The target is pyrimidine/purine nucleoside phosphorylase from Prochlorococcus marinus.

Target sequence: MIQKKTLGVMLEGGYEFKTASRKLMQIHSGKLNVKIEGDQDWTFITEGMDFNVPKNSSFCLEVLELVNYTCSYFDD

Starting nanobody, numbered sequentially: QVQLVESGGGLVQPGGSLRLSCAASGFLLSKNAMSWVRQAPGEGFEWVSSIGRNGKTYDGDSAKGRFTTSRDDAKNTLYLQMSNLQPEDTGVYYCATSRRRGGIIQFLSWGQGTQVTVSS

Every structure and outcome here is a computed prediction, not a laboratory measurement.

## Round 1: F107Y

F107Y, in the binder's CDR3 loop, is predicted to be deleterious. Phe107 forms a backbone hydrogen bond with target Leu7 and lies against Leu7, Gly8 and Val9 on the same strand. Tyrosine keeps everything except the Val9 contact, which may explain the decline. Phenylalanine stays.

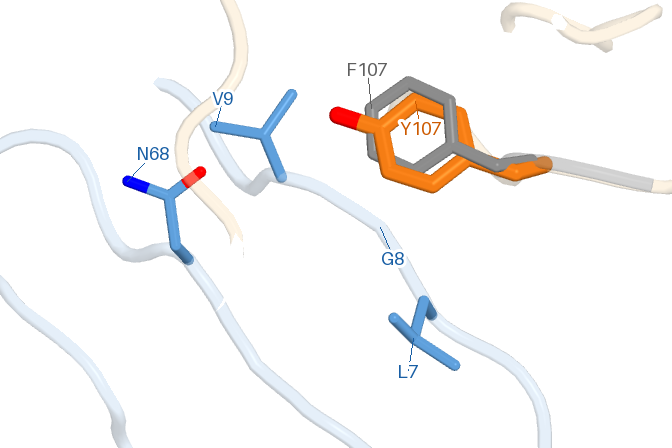
F107Y beside target Leu7, Gly8 and Val9, with the old side chain gray, the new one orange and target residues blue. Only one of the repeated predictions is pictured each time, with dashes for its possible hydrogen bonds; the description keeps to bonds found in a majority of the models.

## Round 2: I104A

With I104A, predicted binding is much weaker. Binder Ile104 nestles against target Met10, Tyr15 and Phe17, whereas the alanine variant cannot be placed reliably. A methyl group is probably too small to cover this hydrophobic patch.

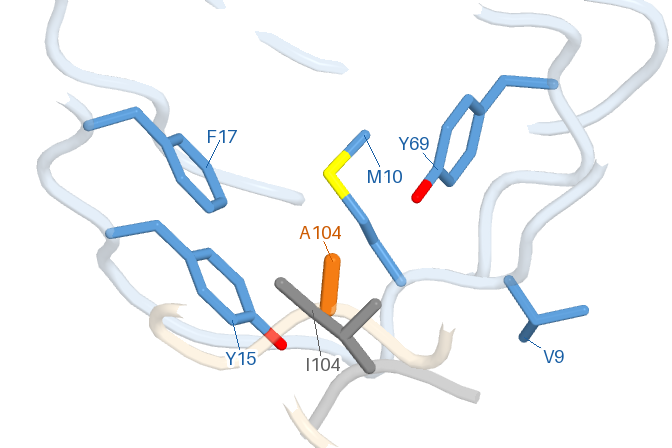
I104A with target Met10, Tyr15 and Phe17.

## Round 3: R100L

R100L is predicted to be strongly beneficial and gives the best design so far. Binder Arg100 only grazes target Leu11, and leucine has no consistent partner, so contacts do not explain the gain. Removing a charge near a nonpolar surface might help, as might a change in the loop's preferred shape.

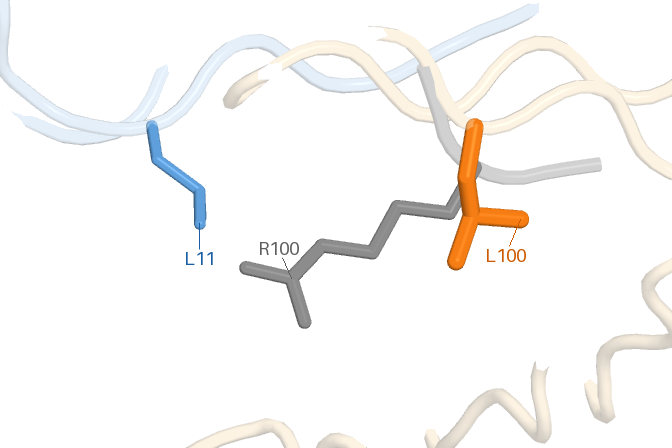
R100L near target Leu11.

## Round 4: I104F and I105H

Together, I104F and I105H rank far lower than the best design so far. Binder Ile104 occupies the hydrophobic patch, while Ile105 meets target Val9 through both its side chain and a backbone hydrogen bond. The variant has no dependable binding geometry. Phenylalanine may be too bulky or histidine too polar, but their effects cannot be separated.

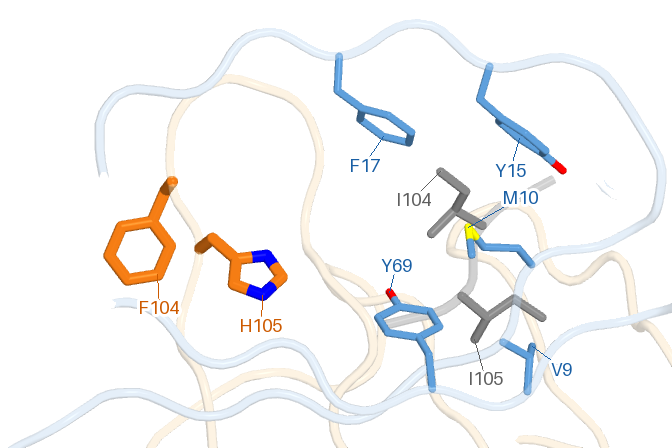
I104F and I105H, overlaid on the earlier design's pose, with target Val9, Met10, Tyr15 and Phe17.

## Round 5: I104L and F107Y

Predicted affinity rises with I104L and F107Y, and both are carried forward. Binder Leu104 retains target Met10 and Phe17 but trades Tyr15 for Tyr69, plausibly because leucine branches farther from the backbone than isoleucine. Tyr107 again gives up target Val9.

The earlier setback with F107Y makes leucine a tempting explanation. However, I104L is never tested alone and Leu100 is now present, so the gain belongs to the pair.

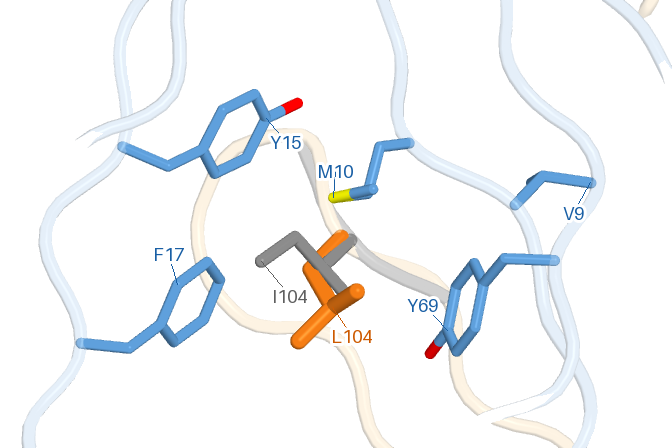
I104L with target Met10, Tyr15, Phe17 and Tyr69.

## Round 6: G103T

G103T is predicted to weaken binding. Binder Gly103 uses its backbone to hydrogen-bond with target Leu11 and Tyr15. Threonine preserves these bonds, adding packing against Leu11 and a side-chain bond to Tyr15. Elsewhere, though, binder Leu104 loses target Tyr69, and binder Gln106 loses its bond to target Thr6. A side chain here seems to unsettle the neighboring residues, so glycine remains.

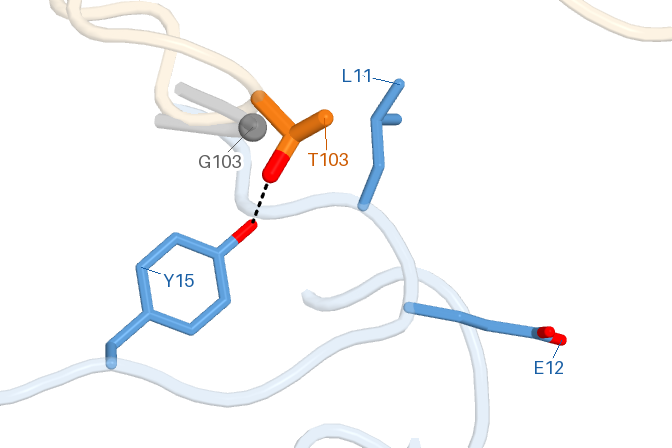
G103T beside target Leu11, Glu12 and Tyr15.

## Round 7: Y107L

Predicted affinity falls sharply with Y107L. Leucine holds on to target Leu7, backbone bond included, but loses Gly8, and binder Gln106 parts from target Thr6. Glycine has no side chain and leaves a flat stretch of exposed backbone, which a ring probably covers better than a branched chain.

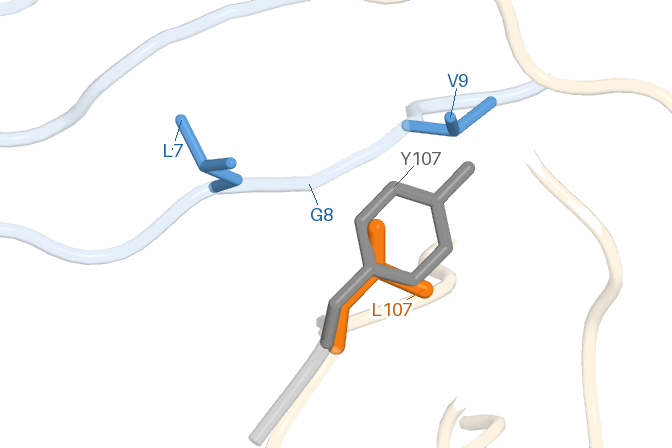
Y107L with target Leu7, Gly8 and Val9.

## Round 8: Y107N

Y107N is predicted to be strongly deleterious. Where binder Tyr107 rests on target Leu7 and Gly8, asparagine yields no trustworthy arrangement of the complex. Its small polar amide is likely a poor substitute for the ring's broad surface.

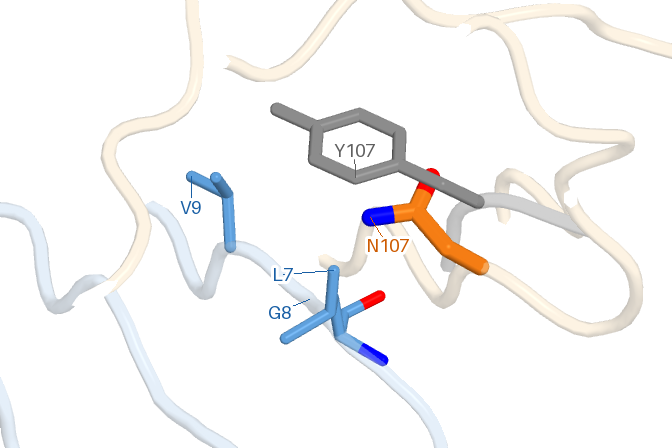
Y107N with target Leu7, Gly8 and Val9.

## Round 9: L104H

L104H ranks far below the best design so far. Binder Leu104 sits against target Met10, Phe17 and Tyr69, but with histidine the binder's placement becomes uncertain. Burying polar ring nitrogens is costly without hydrogen-bond partners. Taken with the alanine result, this suggests that the patch needs both sufficient bulk and nonpolar character.

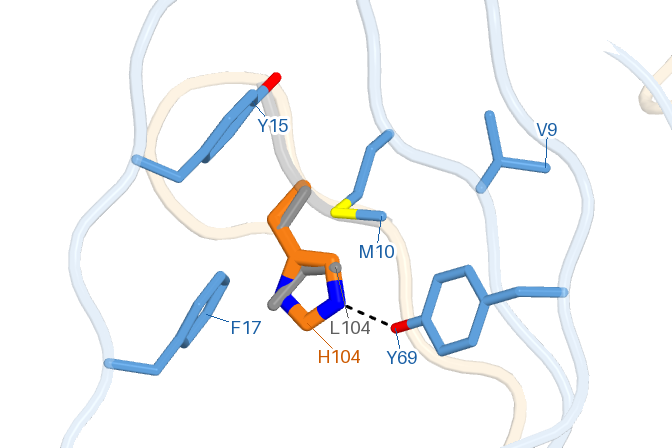
L104H with target Met10, Phe17 and Tyr69.

## Round 10: G103F and Y107N

Combining G103F with Y107N makes predicted binding much weaker. The original residues form backbone bonds with target Leu11 and Leu7, respectively, and no convincing complex emerges once they are replaced. Y107N already has this effect alone, so the round says little about phenylalanine at 103.

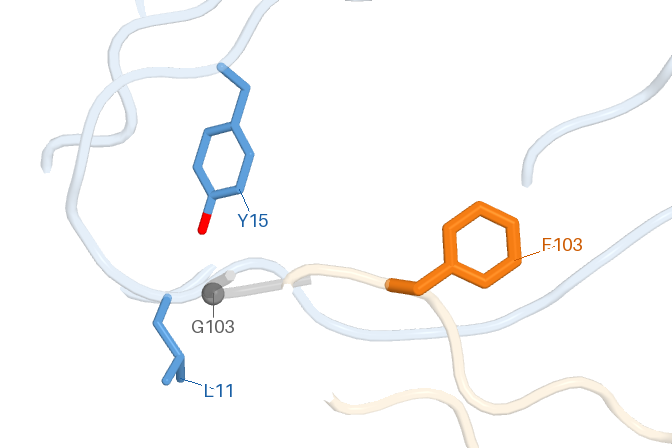
G103F, overlaid on the earlier design's pose, near target Leu11 and Tyr15.

## Round 11: Y107H

Y107H is predicted to weaken binding greatly. Tyrosine's fit over target Leu7 and Gly8 gives way to an ill-defined interface. Histidine is aromatic but smaller and more polar, so flatness alone appears insufficient here.

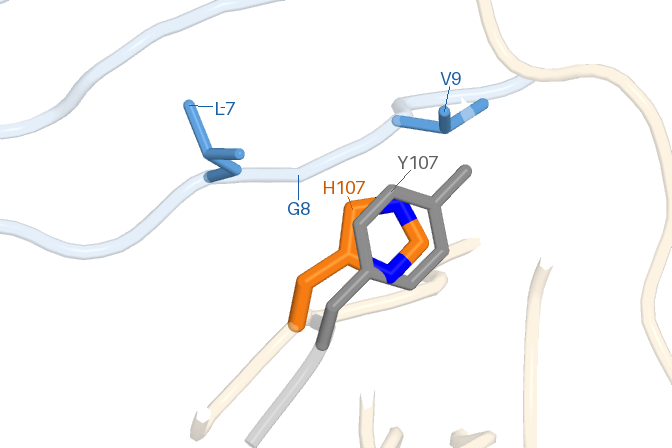
Y107H with target Leu7, Gly8 and Val9.

## Round 12: Q106E

Q106E is predicted to strengthen binding and yields the best design so far. Binder Gln106 touches and hydrogen-bonds with target Thr6. Glutamate does the same and also bonds with target Tyr73, probably because its carboxylate is a good acceptor for both hydroxyls.

Other contacts shift too. Binder Arg101 now rests on target Phe17, and binder Ile105 gains packing with target Leu11 and a backbone bond to Tyr69. Binder Gly103 gives up its bond to target Tyr15.

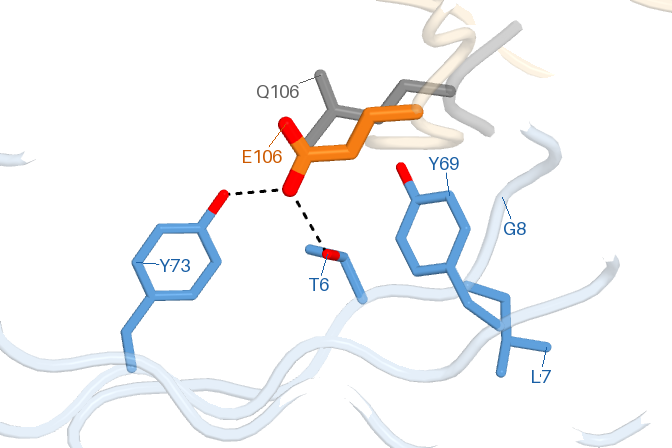
Q106E with target Thr6, Tyr69 and Tyr73.

## Round 13: R99W

R99W ranks lower than the best design so far. Binder Arg99 lies close to target Lys4, a potentially repulsive pairing of positive charges, but tryptophan finds no lasting contact in its place. Although binder Gly103 regains target Tyr15, binder Glu106 loses its bond to target Tyr73, and binder Ile105 loses target Leu11 and Tyr69. Arginine may support the loop's arrangement enough to outweigh any repulsion, and it stays.

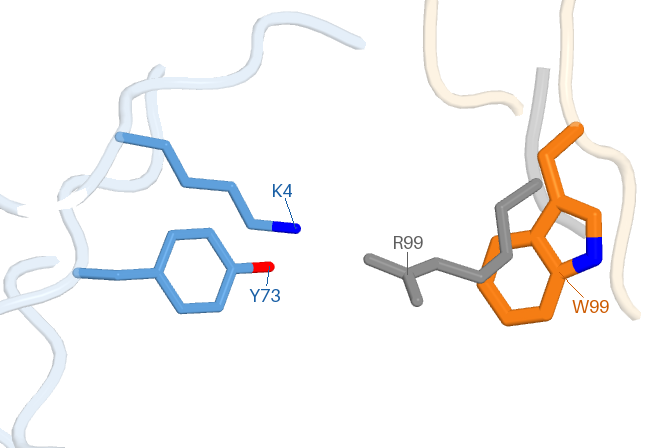
R99W near target Lys4 and Tyr73.

## Round 14: G103A

With G103A, predicted affinity falls steeply. Alanine keeps the backbone bond to target Leu11, restores the one to Tyr15 and nestles against both residues. Meanwhile, binder Arg101 leaves target Phe17, and binder Ile105 loses target Leu11 and Tyr69. As with threonine, local gains come with losses nearby, suggesting that the loop relies on glycine's small size or backbone freedom.

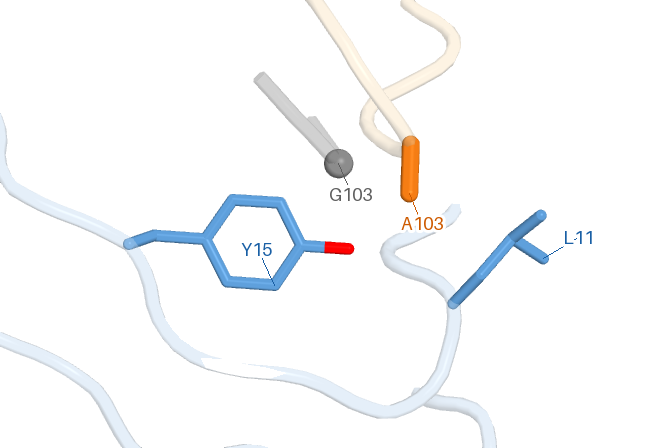
G103A beside target Leu11 and Tyr15.

## Round 15: G102Y and Y107D

G102Y and Y107D together are predicted to be strongly deleterious. Binder Gly102 only brushes target Tyr15, while Tyr107 covers target Leu7 and Gly8. The variant settles into no reliable position. Aspartate's poor showing would fit the other polar replacements at 107, but the new tyrosine may also contribute.

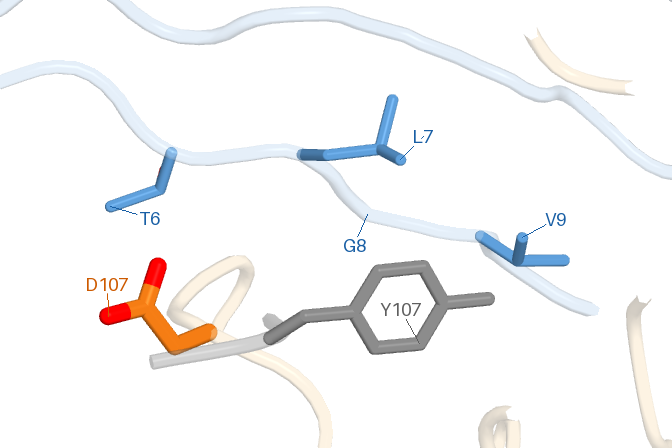
Y107D with target Thr6, Leu7, Gly8 and Val9.

## Round 16: R99T and G102R

Predicted binding is much weaker with R99T and G102R. Binder Thr99 removes the charge near target Lys4 without finding a stable partner, and Arg102, like glycine, only skims target Tyr15. Binder Gly103 recovers its Tyr15 bond, but binder Arg101 loses target Phe17, and binder Ile105 loses target Leu11 and Tyr69. Either edit could be disturbing the loop, and neither is kept.

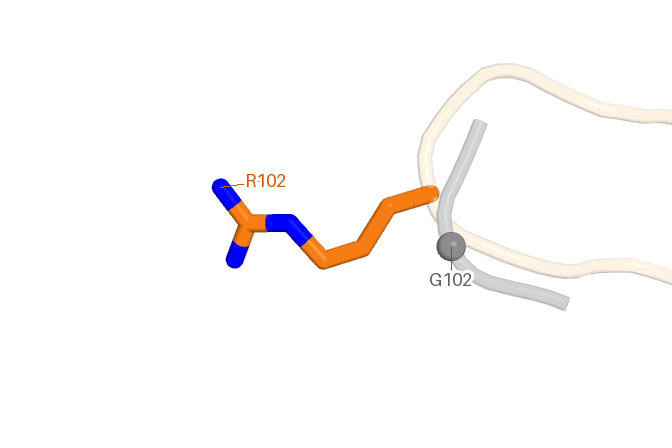
G102R, with the old binder overlaid on the new pose and no target residue close enough to draw.

## What the target wants

The best design overall comes from round 12 and carries R100L, I104L, Q106E and F107Y. It has a confidently modelled interface and ranks far higher than the starting nanobody.

Final sequence: QVQLVESGGGLVQPGGSLRLSCAASGFLLSKNAMSWVRQAPGEGFEWVSSIGRNGKTYDGDSAKGRFTTSRDDAKNTLYLQMSNLQPEDTGVYYCATSRLRGGLIEYLSWGQGTQVTVSS

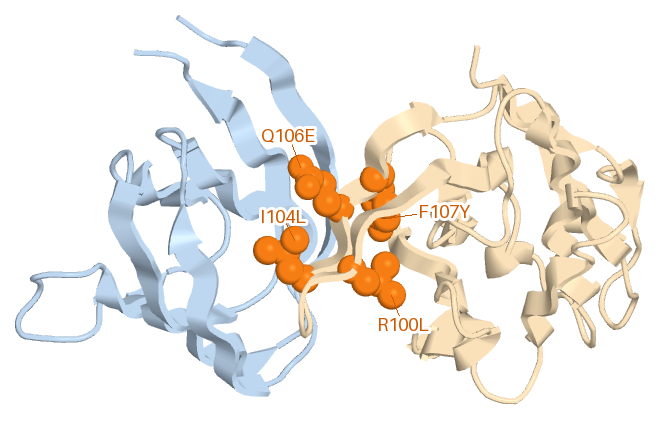
The final complex, with the target pale blue, the binder pale orange and the changed side chains as orange spheres.

The predictions favor a CDR3 that runs along the target's strand, with binder Gly103, Ile105 and Tyr107 forming backbone bonds to target Leu11, Val9 and Leu7. Framework residues, left unedited, add hydrophobic cover: Phe45 and Trp110 on target Leu7, and Trp47 on target Val9, Leu11 and Leu66.

In the binder, the favored side chains are a medium-sized aliphatic one at 104, facing target Phe17 and Tyr69, and phenylalanine or tyrosine at 107, over target Leu7 and Gly8. Glutamate at 106 suits the hydroxyls of target Thr6 and Tyr73. Leucine is preferred to arginine at 100, despite lacking a consistent contact. Ile105 fits against target Val9 and Leu11, although it is never varied alone.

The predictions argue against alanine or histidine at 104, against leucine or smaller polar residues at 107, and against adding a side chain at 103. They also favor keeping Arg99. Adding a contact or removing a like charge can prove a poor trade when the rest of the loop loses its modelled fit.